The target is NADP-reducing hydrogenase subunit HndA, from the Terrabacteria group.

Target sequence: MSEINLNIDELDKDLLAELDIYIASLQDPRGTLINVLHRAQILFGYIPHNLQLYISRKLDLNAARVNGVVSFYSYFSEEKTGKNVVSVCMGTACYVKGSEKVLHKCLDILKVGKNEITEDGLFTVRDVRCIGACGLAPVLTVGEKVYGHVDADMVEGILNRYRGEEDGN

Starting minibinder sequence: GRLSPLQAERARPMVEMLREHYANDPRVQRLLDRIQAAGYRSARAVMRLFEFMEEKYGLPAQIFLHHINKQ

All structures and binding outcomes described here are computational predictions, and none has been measured.

## Step 1: M14→E and I63→K

With M14→E and I63→K, predicted binding is much weaker than for the starting design, which serves as the template, the best design so far. In the template, M14 on helix 1 rests against target F72, and I63 on helix 4 sits among target H38, Y73, Y75 and F76. The variant has no reliable bound structure, so the reason must be inferred: lysine probably pays heavily for bringing a charge into this cluster of rings. E14 may add to the loss.

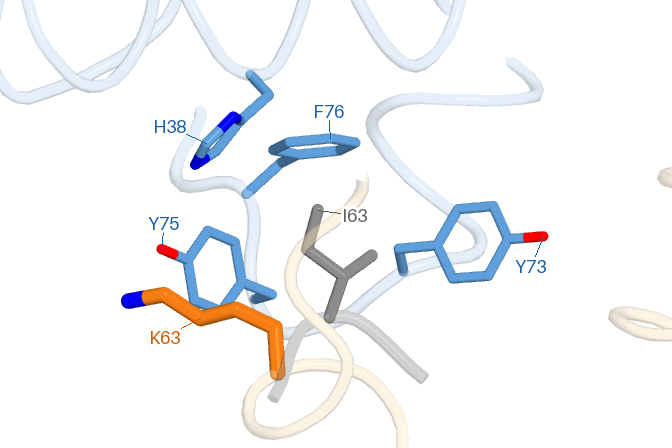
I63→K, overlaid on the template's pose beside target H38, Y73, Y75 and F76, with the old side chain gray, the new one orange and target residues blue. Only one of the repeated predictions is pictured each time, with dashes for its possible hydrogen bonds; the text follows the consensus of the predictions, so the two can differ.

## Step 2: M17→I and G58→L

The complex bearing M17→I and G58→L is likely far looser than the template's. Binder M17 reaches from helix 1 to target V69, F72 and Y73, while the binder's loop residue G58 only grazes target H38. The variant cannot be placed with confidence. Isoleucine branches close to the backbone and may fit poorly, and leucine may forbid a loop shape that glycine allows.

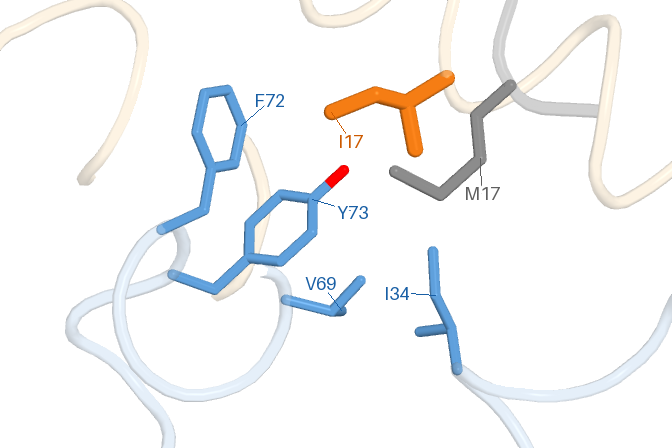
M17→I with target I34, V69, F72 and Y73.

## Step 3: L59→M and I63→R

Together, L59→M and I63→R sharply decrease predicted affinity. L59, in the loop before helix 4, normally lies against target I34, N35 and H38, and that histidine also meets binder I63. No dependable complex emerges. Arginine, like lysine, is long and charged, plausibly a poor substitute for a compact hydrocarbon among aromatic rings, though its effect cannot be separated from that of M59.

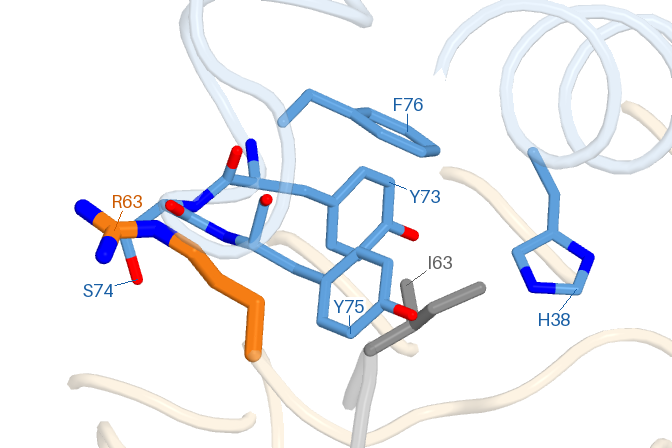
I63→R, overlaid on the template's pose, with target H38, Y73, S74, Y75 and F76.

## Step 4: M14→L and I63→W

Next come M14→L and I63→W, and computed affinity worsens greatly. Both side chains stay hydrophobic, yet the contacts of position 14 with target F72, and of position 63 with the aromatic cluster, can no longer be modelled reliably. Hydrophobicity alone seems insufficient: tryptophan's double ring may be too large for the space isoleucine fills.

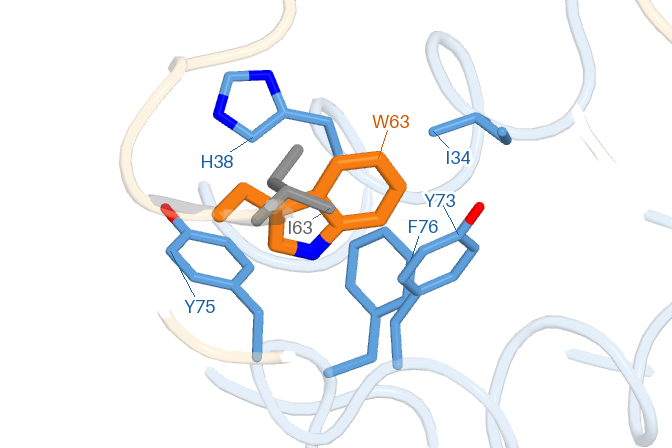
I63→W, overlaid on the template's pose, with target I34, H38, Y73, Y75 and F76.

## Step 5: L59→Y and F64→I

For L59→Y and F64→I, the prediction is greatly weakened binding. The template sets L59 against target I34, N35 and H38, and F64 against target Y73. The variant's placement is uncertain. Tyrosine may crowd the leucine's site, while isoleucine gives up the broad aromatic face that position 64 offers the target.

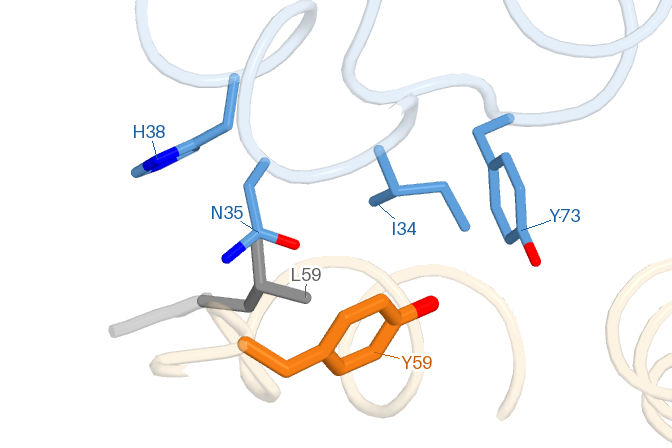
L59→Y with target I34, N35, H38 and Y73.

## Step 6: P13→V and M17→L

A binder carrying P13→V and M17→L likely forms a looser complex than the template. P13 and M17 lie a turn apart on helix 1 and share target F72, with M17 also reaching target V69 and Y73. Leucine's forked end may suit this patch less well than methionine's flexible chain, but there is no trustworthy new pose to check that against.

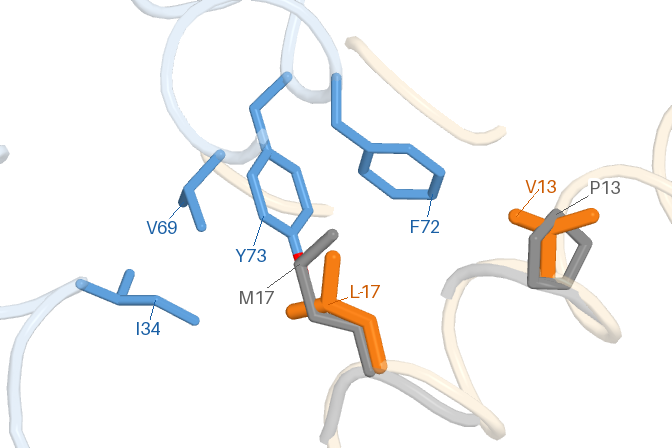
M17→L and P13→V, overlaid on the template's pose, with target I34, V69, F72 and Y73.

## Step 7: M14→Y and I63→S

The edits M14→Y and I63→S lower the binder's expected affinity. They put a larger side chain at the position facing target F72 and a small polar one at the position facing the aromatic cluster. The bound arrangement is unresolved, but serine would probably leave much of the isoleucine's space empty. The starting design remains the template.

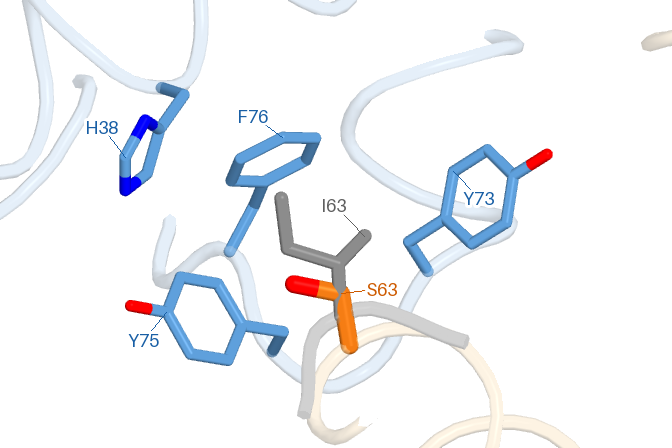
I63→S, overlaid on the template's pose, with target H38, Y73, Y75 and F76.

## Step 8: H21→M and H66→S

This step introduces H21→M and H66→S, and predicted affinity improves. On helix 1, H21 only brushes target G31, L33, I34 and V69, whereas M21 settles against L33, I34 and V69. A flexible nonpolar chain is a natural match for those aliphatic residues. Binder M14 also gains contact with target Y73.

On helix 4, S66 gives up the histidine's packing against target Y75 and makes just glancing contact with target S74 and Y75. The contacts point to M21 as the likelier source of the gain, although the step does not isolate it. Both edits enter the template.

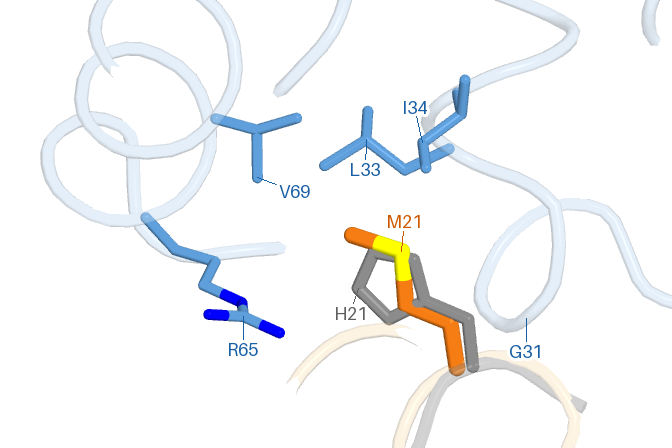
H21→M with target G31, L33, I34, R65 and V69.

## Step 9: Q62→W and H67→I

With Q62→W and H67→I, modelled binding is much weaker than for the new template. Binder Q62 leans on target Y75, while H67 lies against target F72 and Y73 and hydrogen-bonds to the F72 backbone. The variant finds no convincing pose. An isoleucine side chain cannot make that bond, which may explain part of the loss, and tryptophan's bulk could contribute.

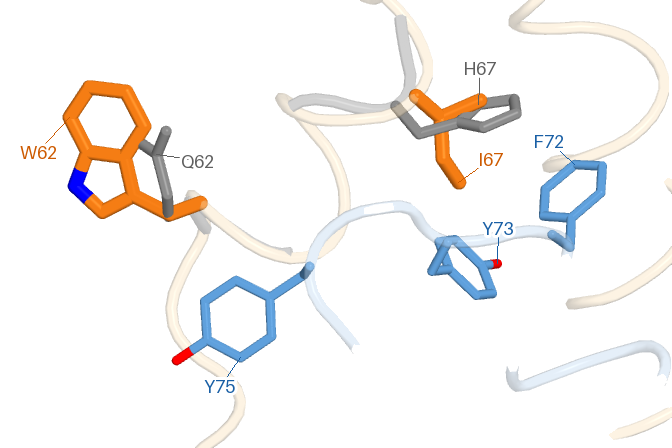
H67→I and Q62→W, overlaid on the template's pose, with target F72, Y73 and Y75.

## Step 10: M17→H and Q62→D

The complex with M17→H and Q62→D is likely looser than the template's. H17 keeps the methionine's contacts with target V69, F72 and Y73 and adds a hydrogen bond to Y73. D62 still touches target Y75, but binder M14 loses target Y73. These contacts do not clearly explain the decline. One possibility is that a short, charged aspartate is a poorer neighbour for the Y75 ring than neutral glutamine.

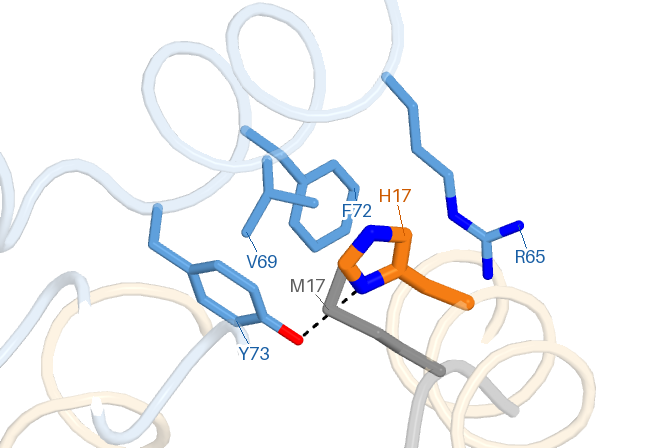
M17→H with target R65, V69, F72 and Y73.

## Step 11: L18→F and P60→A

Within the binder, L18→F and P60→A cause a large drop in predicted affinity. L18 on helix 1 scarcely reaches target I34 and Y73, and P60 in the loop rests on target H38. The new contacts cannot be assigned with confidence. Alanine may relax a loop that proline holds in shape, or phenylalanine may disturb the packing around helix 1.

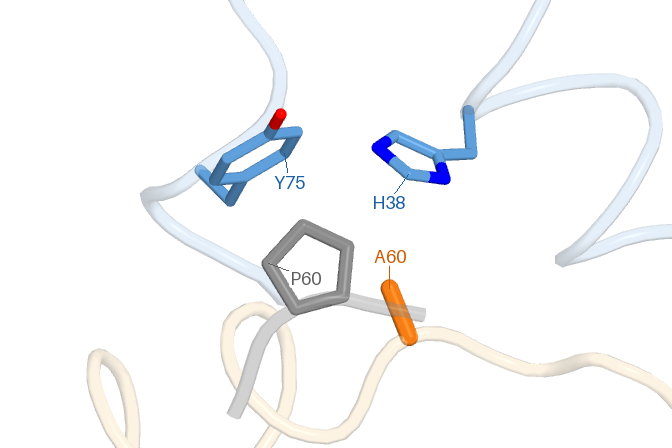
P60→A with target H38 and Y75.

## Step 12: P13→E and M17→H

Here the edits are P13→E and M17→H, and computed affinity improves. E13 lies against target F72, as the proline does. H17 again covers target V69, F72 and Y73 and hydrogen-bonds to Y73, its ring supplying both a flat surface and a polar partner. Elsewhere, binder I63 gains target I34 and S66 forms backbone-mediated hydrogen bonds with target S74, while binder M14 leaves target F72 and Y73.

The same histidine accompanies a loss in step 10, so its partner edit matters. D62 may be harmful, E13 helpful, or both. E13 and H17 join M21 and S66 in the template.

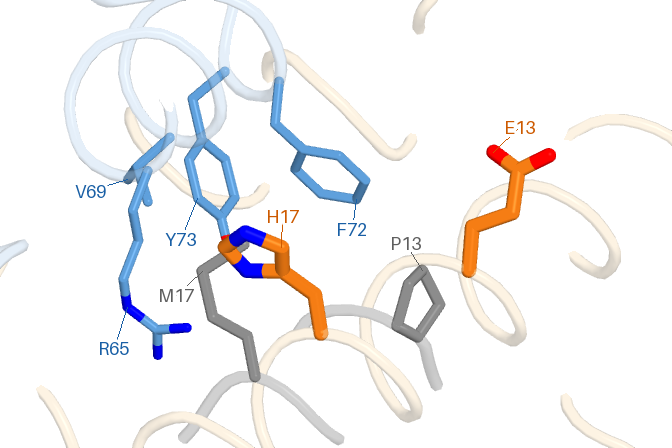
M17→H and P13→E with target R65, V69, F72 and Y73.

## Step 13: Q62→F and H67→F

For Q62→F and H67→F, predicted binding falls far below the updated template's. F62 retains contact with target Y75. F67 still meets target F72 but loses both the hydrogen bond to its backbone and the packing with target Y73. Binder E13 also parts from F72, and I63 from target I34 and F76. An aromatic ring alone seems not to replace histidine, whose polar nitrogen may help position helix 4.

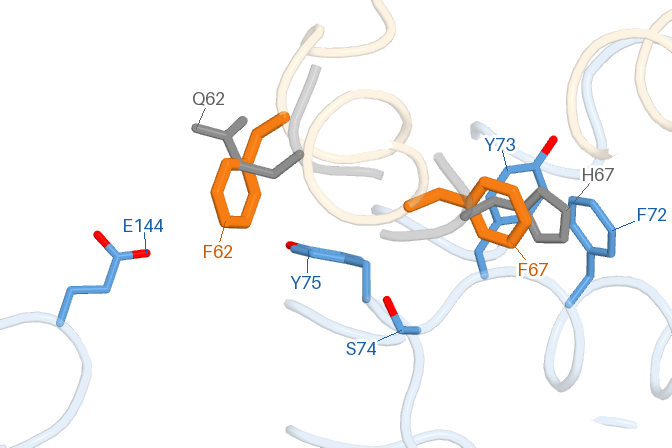
H67→F and Q62→F with target F72, Y73, S74, Y75 and E144.

## Step 14: E13→D and P60→I

The binder bearing E13→D and P60→I likely holds the target far more loosely. D13 keeps target F72, and I60 keeps target H38 while adding Y75. Binder Y57 on helix 3 loses the contact it has in the template with target T32. Such modest changes hardly account for so large a loss. Backbone effects might, since aspartate favors helices less than glutamate and isoleucine lacks proline's constraining ring.

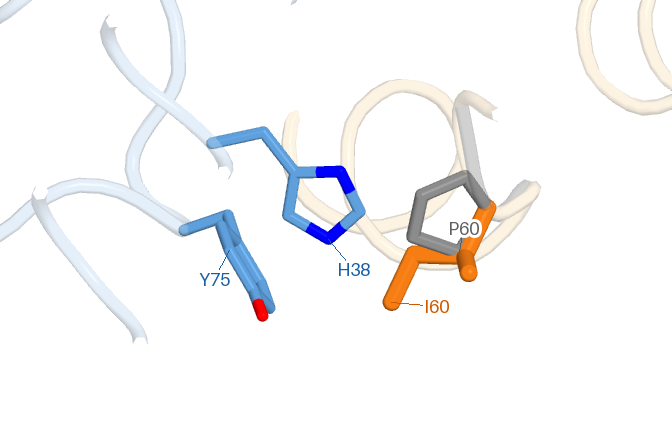
P60→I with target H38 and Y75, the template overlaid on the variant's pose.

## Step 15: M21→D and S66→Q

Combining M21→D and S66→Q decreases expected affinity. D21 forms a salt bridge with target R65 and keeps target I34, but lets go of L33 and V69. Q66 touches target Y75 and V128 without the serine's hydrogen bonds. Binder H17 loses target V69 and Y73, including its hydrogen bond. New packing by binder Y22, Y57 and N69, on target I34, N35 and C130 respectively, apparently does not compensate. A salt bridge can be a poor trade when nonpolar packing and hydrogen bonds are given up with it.

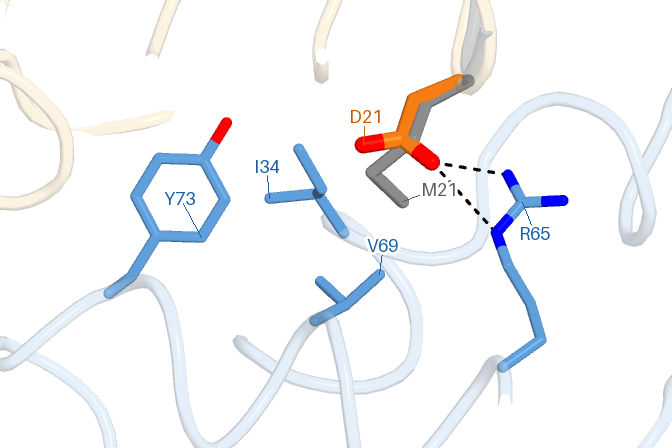
M21→D with target I34, R65, V69 and Y73, the template overlaid on the variant's pose.

## Step 16: I63→L and H67→F

Next are I63→L and H67→F, and modelled affinity worsens sharply. L63 stays against target Y73, Y75 and F76 but no longer reaches I34 or H38, suggesting that the position of the branch matters. F67 again keeps only target F72. Binder E13 loses F72 and S66 its bonds to target S74, although Y22 and Y57 gain packing on target I34 and N35. Since F67 also features in step 13's large loss, leucine's own cost is uncertain.

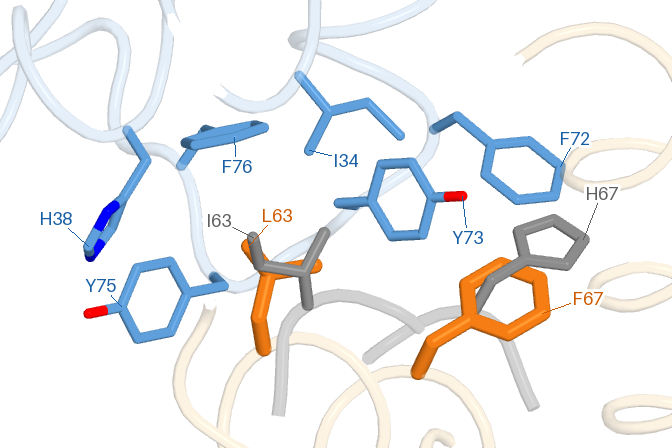
I63→L and H67→F with target I34, H38, F72, Y73, Y75 and F76.

## Step 17: H17→F and Y57→H

With H17→F and Y57→H, binding is predicted to weaken greatly. F17 covers target V69, F72 and Y73 but cannot hydrogen-bond to Y73. H57 keeps the backbone bond to target N35, adds another hydrogen bond to it, and trades packing on target T32 for I34 and N35. Binder F64 gains target I34 as M21 loses it, and E13 loses target F72. A less well seated helix 1 may outweigh the gains around position 57.

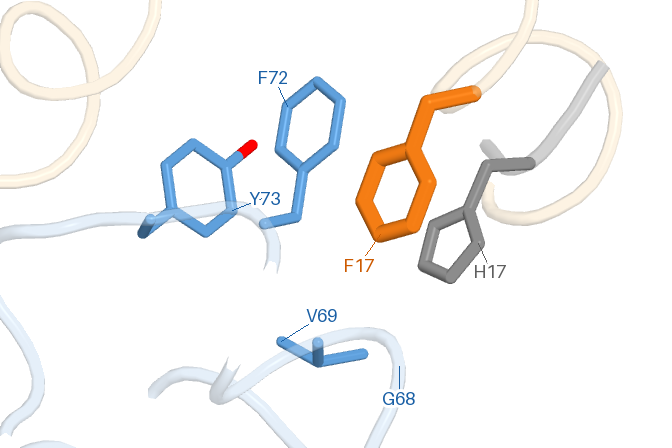
H17→F with target G68, V69, F72 and Y73.

## Step 18: L59→K and N69→D

The complex carrying L59→K and N69→D is likely much looser than the template's. Binder N69 on helix 4 has no consistent partner, whereas L59 nestles against target I34, N35 and H38. No reliable structure is available for the variant. Lysine's charge beside target I34 is the more obvious suspect, though aspartate could unsettle the helix end.

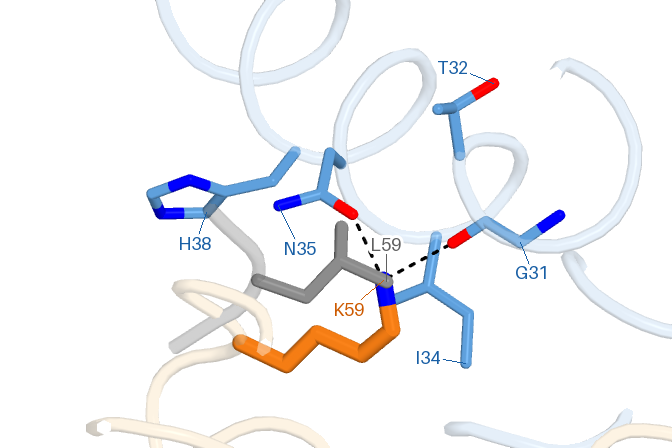
L59→K with target G31, T32, I34, N35 and H38.

## Step 19: Y22→R and L59→I

The pair Y22→R and L59→I reduces predicted affinity. On helix 1, Y22 only skims target G31, I34 and N35 in the current template, and R22 rests on G31. I59 keeps target I34 and N35 but misses H38, and binder Y57 loses target T32. Branching nearer the backbone may cost position 59 the reach needed to span this patch, though arginine could share responsibility.

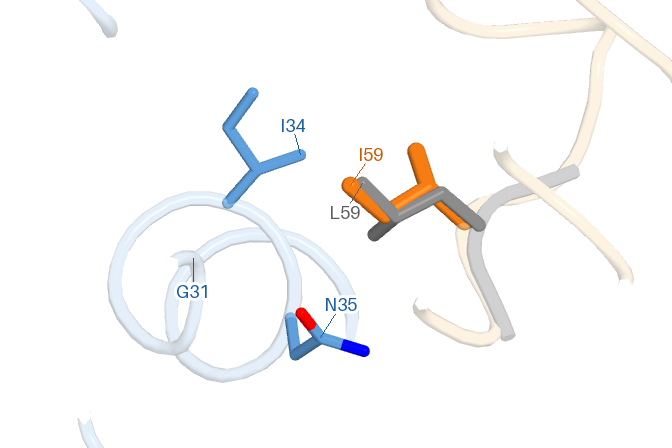
L59→I with target G31, I34 and N35, the template overlaid on the variant's pose.

## The resulting design and what HndA wants

The best design is the template from step 12, carrying P13→E, M17→H, H21→M and H66→S. It is predicted to bind far better than the starting design, and its interface is modelled with confidence.

Final sequence: GRLSPLQAERAREMVEHLREMYANDPRVQRLLDRIQAAGYRSARAVMRLFEFMEEKYGLPAQIFLSHINKQ

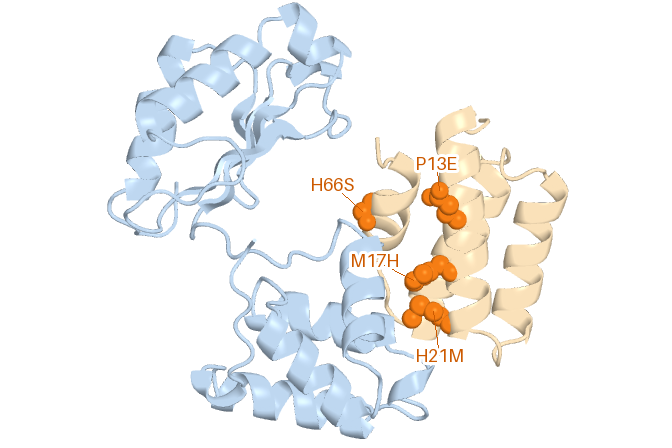
The whole final complex, with the target pale blue, the binder pale orange and side chains that differ from the start as orange spheres.

The predictions favor a binder that fits closely over the target's aromatic F72, Y73, Y75 and F76 and the adjoining surface around I34, N35 and H38. Every step pairs two edits, so preferences at individual positions remain inferences.

On helix 4, they favor a compact hydrophobic isoleucine at 63 and a histidine at 67 that both packs and hydrogen-bonds to the target F72 backbone. Around these, neutral Q62 rests on target Y75, aromatic F64 meets target Y73, and small, polar S66 bonds to the backbone of target S74 and Y75. Just before this helix, Y57 makes a backbone bond to target N35, L59 spans target I34, N35 and H38, and rigid P60 sits against H38.

On helix 1, they favor a flexible nonpolar methionine at 21 for target L33, I34 and V69. Histidine at 17, in combination with E13, adds a hydrogen bond to target Y73 while preserving the packing. Binder E20 supplies a salt bridge to target R65, though no edit tests its value.

The predictions argue against charge at binder positions 21, 59 and 63, against changing size or branching at 59 and 63, and against replacing P60. They also disfavor exchanging the histidine at 17 or 67 for a side chain that cannot hydrogen-bond.